Q: A lone tyrosine, set in a loop among several arginines, marks the site of interest on the target, UPF0102 protein CSQ86_05935 from Bifidobacterium.

The target sequence is: MSTSKSPQIIETGNGAAPHYQQTMLDSPHEQTSEPLSHLATLMADPLLSAKRFGSLGEDYATAWLEQQGWQTLSRNWHTRYGELDIVMMAPSRTIVFVEVKSRRNMHFGVPQEAVTHAKQMNLRRAACDWLIDRRNRMPHVSIRFDVITIVMDMGQPVVQHIMAAF

The starting minibinder, 77 residues long, is: SLDEVLRLLRAGDSEGAIALLREMREQIISNPDSVSEDEREEYAFGALDAAVYFQHHGDRELFREADDFLEEYYENL

Backbone model:
């Protein structure tokens, strides 16, 4: 089983932070490591449009969290206040609204901007609309807003997961 | 109102913010026809903003109360 190098996995704000396995089939992977290496290859294509690169970044962030045991609840949820990129259930039974920022290369890629106050308010309004929709009712013990940044470095995605970003 | 809930949270007045949300909840339950859809929405937004604030500040009891208001809202209100 080739599960080559997984990107660094980071649980806390270590600025950012490996494959299945191998090695082993005794615990069949939920196919999580294969999606990351495939997505990394797609994201490295220099001919991608900005829209396609951003969409792949959201796919990568989703797969990266799923490999850590998170469950995807919604993707690209539209509201009158804007779009929620990713909504996840973390293993802690926290509903997490994840905003994804992706950049093509490290040379220009260190994000200087935080999520603005106006954007934060719009995301909270969108999250409220998501939470009160009957299709999304589920038990949970907490809610949270996270940011994931992805910057390509020498063809590989480098992930920074900022928990409780706002 | 939502603006007042937000003002209390920004001032660090957690007890005031939750008390206002309790009052808004009681008005919805007691006089549902007197509360517009916009006012119900402001209540839901205020409960969410309060839940986020309380969780950020480690107040688990107030977080649970505010989050329970949201769950009650889409079930009953």
């Amino acid at each position: 089983m080739s599960t080559s190098k997984s990107p660094q996995i980071i649980e806390t704000g270590n600025g950012a932070a490996p494959h299945y396995q191998q090695t082993m089939l005794d615990s069949p992977h939920e196919q999580t490591s294969e999606p990351l290496s495939h997505l990394a290859t797609l994201m490295a294509d220099p001919l991608l449009s900005a829209k396609r690169f951003g969409s792949l970044g959201e796919d990568y962030a989703t797969a990266w969290l799923e490999q850590q045991g998170w469950q995807t609840l919604s993707r690209n949820w539209h509201t009158r206040y804007g779009e929620l990129d990713i909504v996840m259930m973390a293993p802690s039974r926290t509903i997490v609204f994840v905003e994804v920022k992706s950049r093509r290369n490290m040379h220009f890629g260190v994000p200087q901007e935080a999520v603005t106050h106006a954007k934060q308010m719009n995301l909270r309004r969108a999250a409220c609309d998501w939470l009160i929709d009957r299709r999304n009712r589920m038990p949970h013990v907490s809610i949270r807003f996270d940011v994931i940044t992805i910057v390509m470095d020498m063809g590989q995605p480098v992930v920074q997961h900022i928990m409780a970003a706002f | 109102s939502l603006d007042e809930v937000l003002r209390l949270l920004r001032a660090g007045d957690s007890e005031g913010a939750i008390a206002l949300l309790r009052e808004m909840r009681e008005q919805i339950i007691s006089n549902p026809d007197s509360v517009s859809e916009d006012e119900r929405e402001e209540y839901a937004f205020g409960a969410l903003d309060a839940a986020v604030y309380f969780q950020h500040h480690g107040d688990r009891e107030l977080f649970r109360e505010a989050d329970d208001f949201l769950e009650e809202y889409y079930e009953n209100l």

How is each mutant judged?

A: Against the incumbent, the best design so far. Structures and binding outcomes alike are computed predictions, not measurements.

Q: Can L48K/Y74F in the binder be regarded as beneficial for engaging the target?

A: No, it is predicted to be detrimental. Leu48 in helix 3 becomes a charged lysine, and Tyr74 in helix 4 loses its hydroxyl. Neither design has a reliable placement on the target, so contacts offer no explanation.

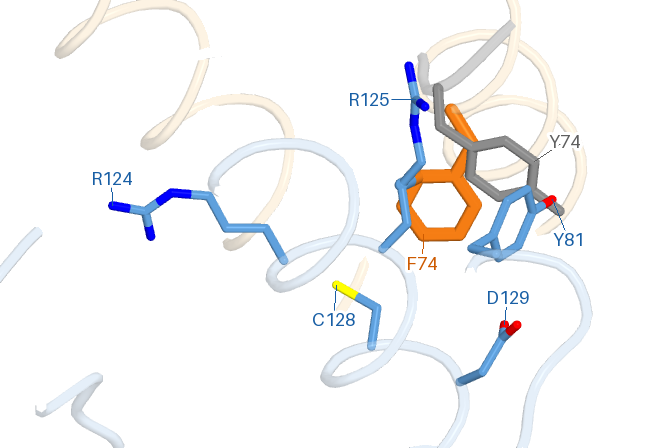
Y74F near target Tyr81, Arg125 and Cys128, with the old binder laid onto the new pose, the old side chain gray, the new one orange and target residues blue. In every panel, a dashed line is a polar contact in that particular model; the description keeps to bonds found in a majority of the models.

Q: Is F45D/Y73M worse at binding than the incumbent?

A: Yes, it is predicted to be worse. Aromatic rings in helices 3 and 4 give way to an acid and a flexible thioether. The binder's position remains uncertain, and so does the cause.

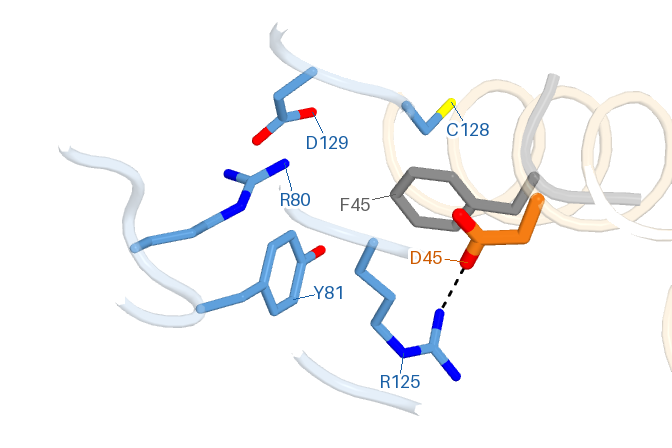
F45D beside target Arg80, Tyr81, Arg125 and Cys128.

Q: Does V52W/H56F make the association less stable?

A: Yes, the modelled association becomes less stable. Both changes put larger aromatic groups on helix 3, with no dependable pose to interpret. The starting design stays.

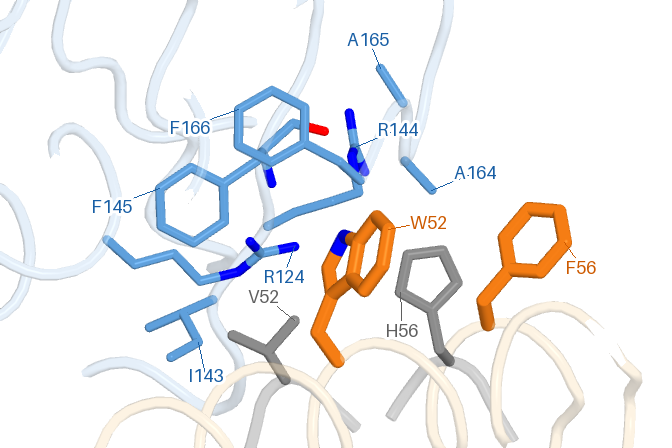
V52W/H56F near target Arg124, Ile143, Phe145 and Phe166.

Q: In what direction, if any, would Q55S move binding?

A: Sharply upward, in the prediction. The binder now takes a defined position, with Ser55 in helix 3 resting against target Ser142 and hydrogen bonding to the backbone of target Ile143. Serine probably allows a close approach to this strand that the longer glutamine obstructs. This mutant becomes the incumbent.

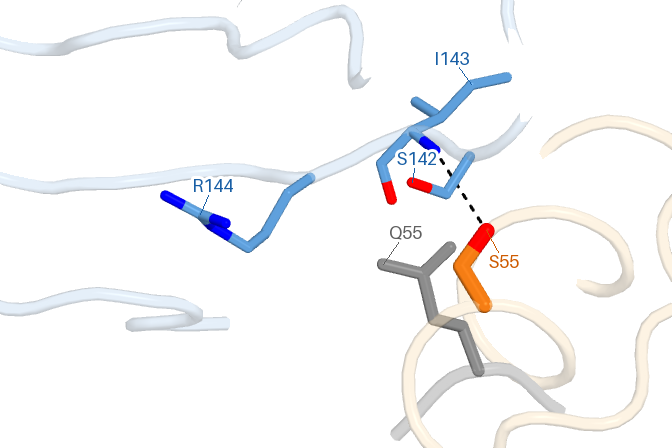
Q55S beside target Ser142, Ile143 and Arg144.

Q: Can D49M be considered beneficial?

A: No, it is predicted to be very detrimental. Asp49 in helix 3 forms a salt bridge with target Arg124, whereas neutral methionine only lies against it. Binder Phe45 also shifts from target Tyr81 and Cys128 to Met121 and Arg124, and binder Glu75 loses its bridge to target Arg134. The charge pair at position 49 may keep the helix aligned.

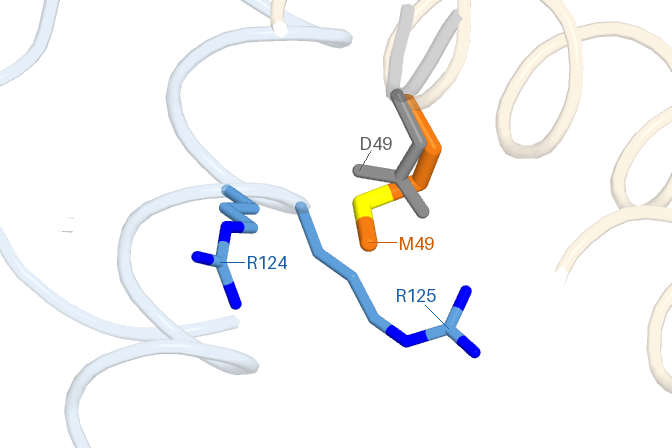
D49M beside target Arg124 and Arg125.

Q: Is S55E/E75R a poorer binder than the incumbent?

A: Yes, far poorer by prediction, with no trustworthy pose. Glutamate replaces the serine that meets the strand, and arginine reverses the charge of Glu75 in helix 4, which pairs with target Arg134 and Arg137. Crowding, repulsion or both could be responsible.

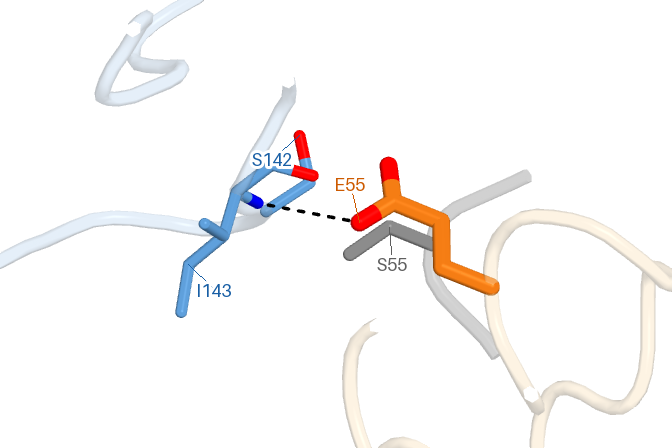
S55E beside target Ser142 and Ile143.

Q: Does E41H/V52E make the complex less stable?

A: Yes, it is expected to be much less stable. In the incumbent's helix 3, Glu41 forms a salt bridge with target Arg80 and Val52 touches target Phe145. The mutant cannot be placed reliably, perhaps because it both removes a charge pair and puts an acid at a hydrophobic contact.

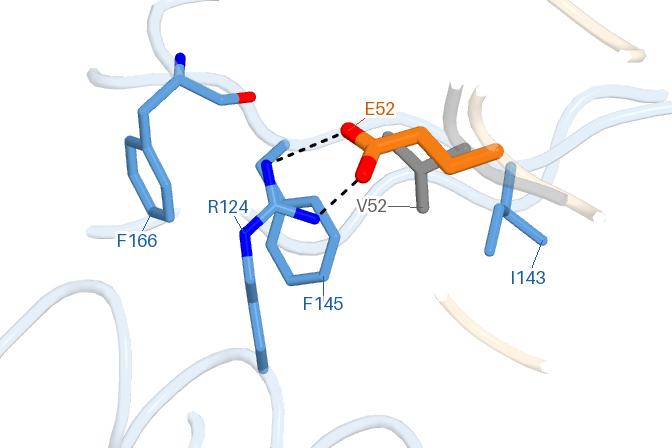
V52E near target Arg124, Ile143, Phe145 and Phe166.

Q: Which way, if any, would F45Q/Y74L move binding?

A: Steeply downward in the model, leaving the pose uncertain. Binder Phe45 lies against target Tyr81, Arg125 and Cys128, while binder Tyr74 contacts target Ile132 and Arg134 and hydrogen bonds to the latter. Losing these broad rings plausibly costs packing, though their shares cannot be separated.

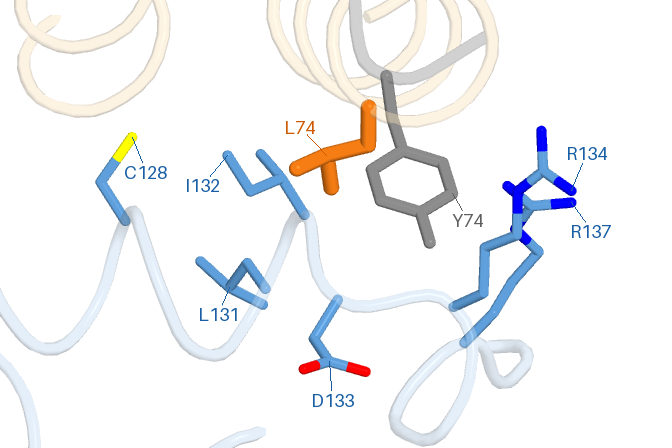
Y74L, with the mutant laid onto the earlier design's pose, near target Ile132, Arg134 and Arg137.

Q: Does F45Y/S55Q benefit engagement of the target?

A: No, the predicted effect is strongly detrimental. Binder Phe45 gains a hydroxyl, and glutamine returns in place of the serine bonded to the strand. As with every earlier Gln55 design, no clear pose emerges, so that reversal may suffice to explain the loss.

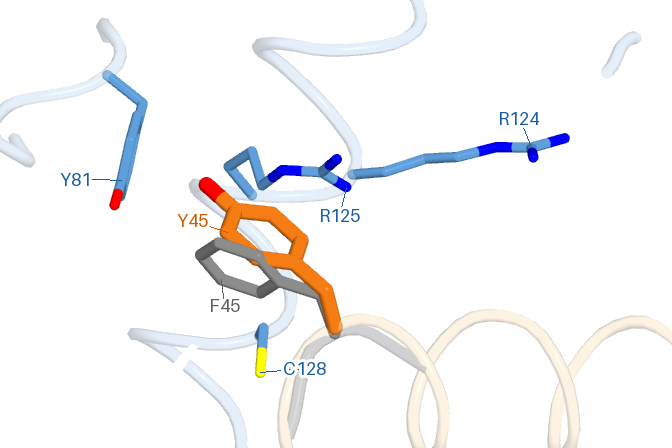
F45Y, with the mutant laid onto the earlier design's pose, near target Tyr81, Arg125 and Cys128.

Q: Is F45Y/D67N worse at binding than the incumbent?

A: Yes, it is computed to be far worse. Binder Tyr45 keeps the contacts with target Arg125 and Cys128 but loses Tyr81. In helix 4, Asn67 touches and hydrogen bonds to target His140 just as Asp67 does. The visible difference is at position 45, but the lost charge could matter too.

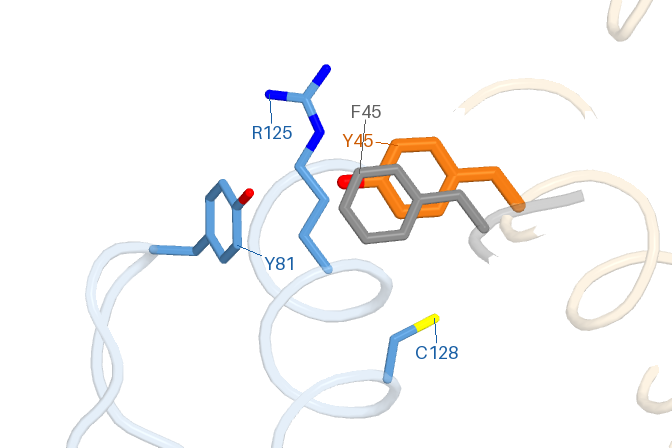
F45Y beside target Tyr81, Arg125 and Cys128.

Q: Does E41D/Y73M make the association less stable?

A: No, the predicted association becomes more stable. The shorter Asp41 keeps the salt bridge to target Arg80, while Met73 only grazes target Ile132, against which Tyr73 rests. Binder Leu48 gains contact with target Ile143, and binder Glu75 loses its bridge to target Arg134. The binder may settle a little differently, though neither change can be credited alone. Both join Q55S in the incumbent.

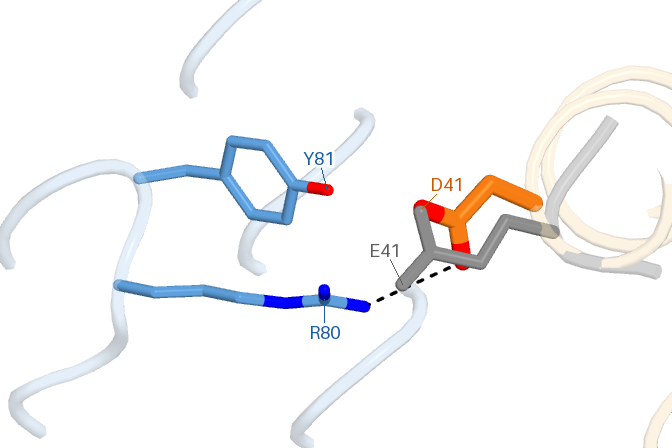
E41D beside target Arg80 and Tyr81.

Q: In what direction, if any, would S55K/F63P move binding?

A: Far downward, by prediction, and the placement becomes unreliable. Binder Ser55 and Phe63 both meet the target's strand, the latter reaching Val141, Ser142 and Ile143 from helix 4. Lysine is probably too long here, while proline removes the ring and may distort the helix.

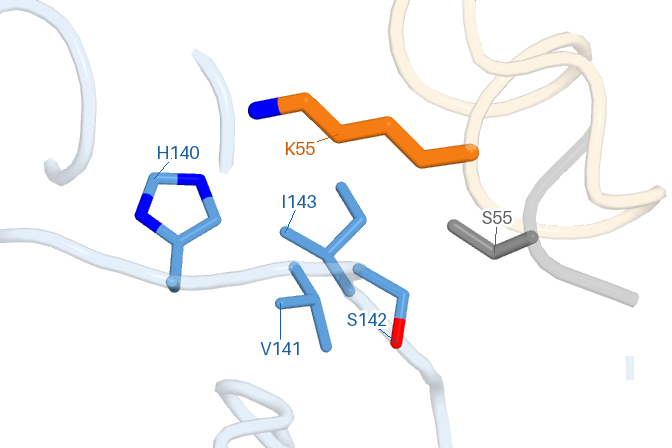
S55K near target His140, Val141, Ser142 and Ile143.

Q: Can D49M be regarded as beneficial in this newer incumbent?

A: No, it is again predicted to be highly detrimental. The salt bridge to target Arg124 becomes simple packing, and binder Phe45 leaves target Tyr81 while gaining Met121 and Arg124. The repetition supports an anchoring role for the aspartate.

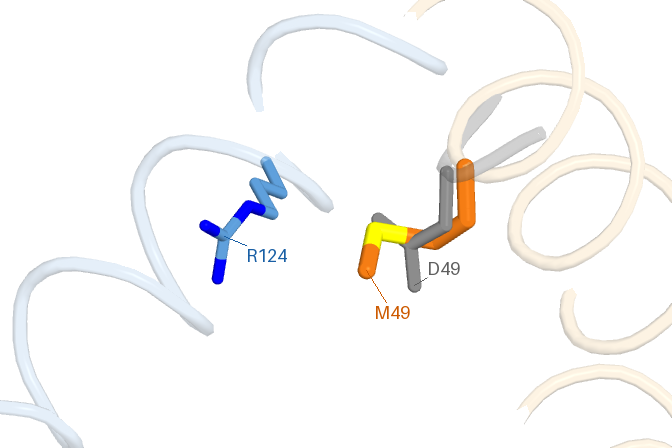
D49M beside target Arg124.

Q: Is E37D a weaker binder than the incumbent?

A: No, their predicted binding is comparable. Neither acid at this helix 3 position makes lasting contact with the target, so length probably matters little. The change is not kept.

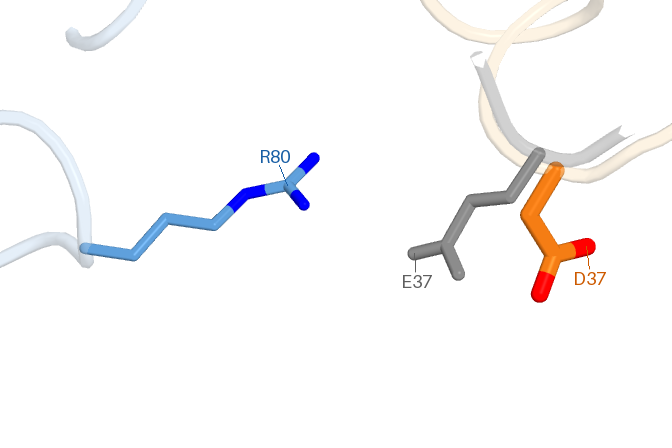
E37D shown with target Arg80.

Q: Does L48Y destabilize the association?

A: Yes, greatly, according to the model. Binder Leu48 fits against target Arg124, Cys128 and Ile143. Tyrosine adds Ala127 and Leu131 but gives up Ile143. Meanwhile, binder Asp49 loses its bridge to target Arg124, and binder Val52 parts from target Phe145. The larger ring seems to make its contacts at its neighbours' expense.

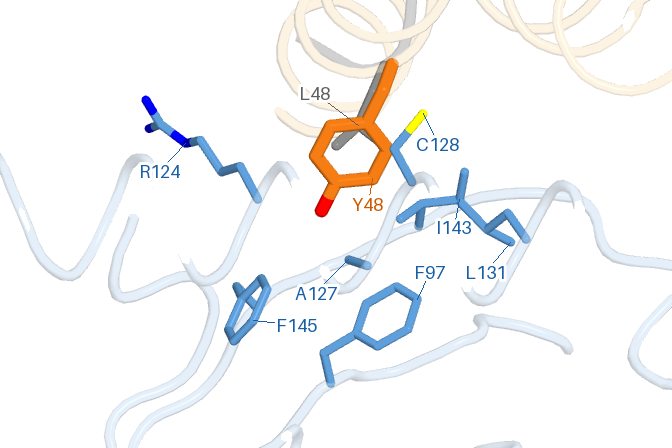
L48Y among target Arg124, Ala127, Cys128, Leu131 and Ile143.

Q: Which way, if any, does F63S shift binding?

A: A long way downward, in the prediction. Binder Phe63 covers target Val141, Ser142 and Ile143, whereas serine makes no persistent contact. Binder Asp67 picks up target Ile143, but binder Val52 loses it, and Ser55 loses both its packing and its hydrogen bond. The ring appears to brace this part of the binder against the strand.

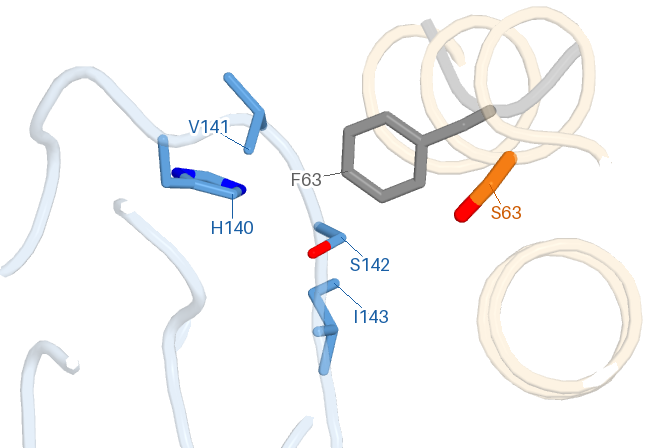
F63S near target His140, Val141, Ser142 and Ile143.

Q: Can S55L be counted as beneficial?

A: No, it is expected to be severely detrimental, and no reliable pose remains. Leucine is bulkier than serine, and its side chain cannot hydrogen bond to the backbone of target Ile143. Since designs with glutamine, glutamate or lysine here also lack a clear pose, limited room is a likely common cause.

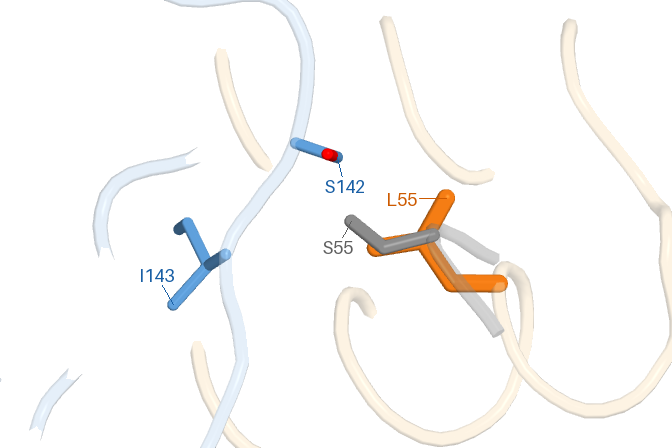
S55L beside target Ser142 and Ile143.

Q: Is F45Y/M73Y worse at binding than the incumbent?

A: Yes, it is predicted to be much worse. Yet binder Tyr45 keeps phenylalanine's contacts and adds a hydrogen bond to target Tyr81, binder Tyr73 regains fuller contact with target Ile132, and binder Tyr74 hydrogen bonds to the backbone of target Arg134. These contacts do not explain the loss.

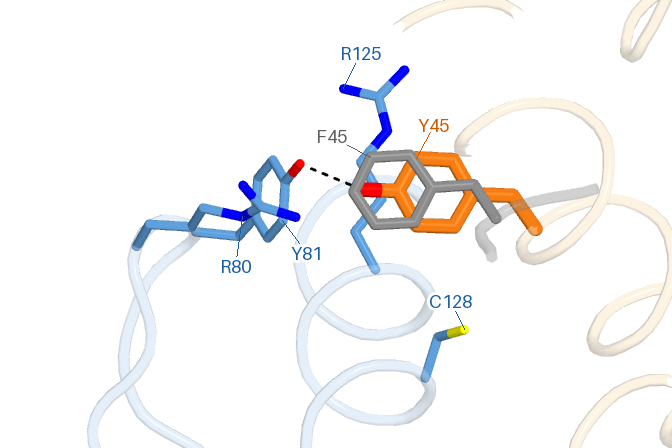
F45Y near target Arg80, Tyr81, Arg125 and Cys128.

Q: Which design comes out best overall?

A: The one carrying E41D/Q55S/Y73M, which has a confidently modelled interface and is predicted to bind far better than the start.

Its sequence is: SLDEVLRLLRAGDSEGAIALLREMREQIISNPDSVSEDERDEYAFGALDAAVYFSHHGDRELFREADDFLEEMYENL

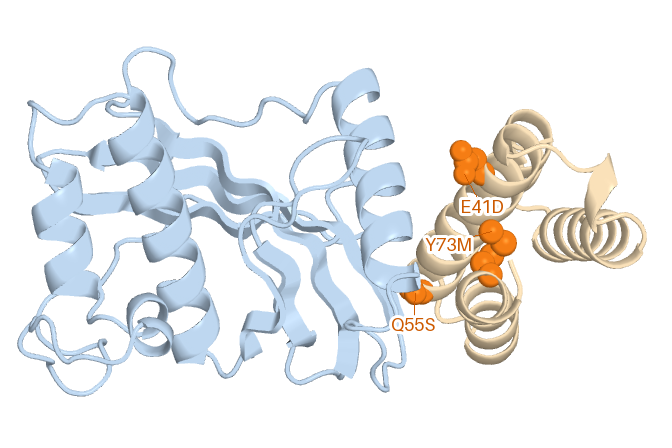
The final complex, with the target pale blue, the binder pale orange and side chains that differ from the start as orange spheres.

Q: What does this target want from a binder?

A: The predictions favor a hydrophobic middle bordered by acids, with a small hydrogen-bonding residue, Ser55, close to the backbone of target Ile143. Single changes give the clearest support for that serine, for the ring of binder Phe63 along the same strand, for leucine over tyrosine at binder position 48, and for binder Asp49 opposite target Arg124.

Other preferences rest on paired changes or contacts alone. Binder Phe45 and Tyr74 lay rings against target Tyr81 and Ile132, respectively, and binder Val52 gives target Phe145 a nonpolar partner. Among the binder's acids, Asp41 pairs with target Arg80, Glu71 and Glu75 pair with target Arg137, and Asp67 hydrogen bonds to target His140.

The predictions disfavor larger side chains at binder position 55, extra bulk at 48, and losing the acid at 49 or the ring at 63. Every mutant replacing Phe45 also fares worse, even with tyrosine, though always alongside another change. Extra contacts alone do not ensure better predicted binding.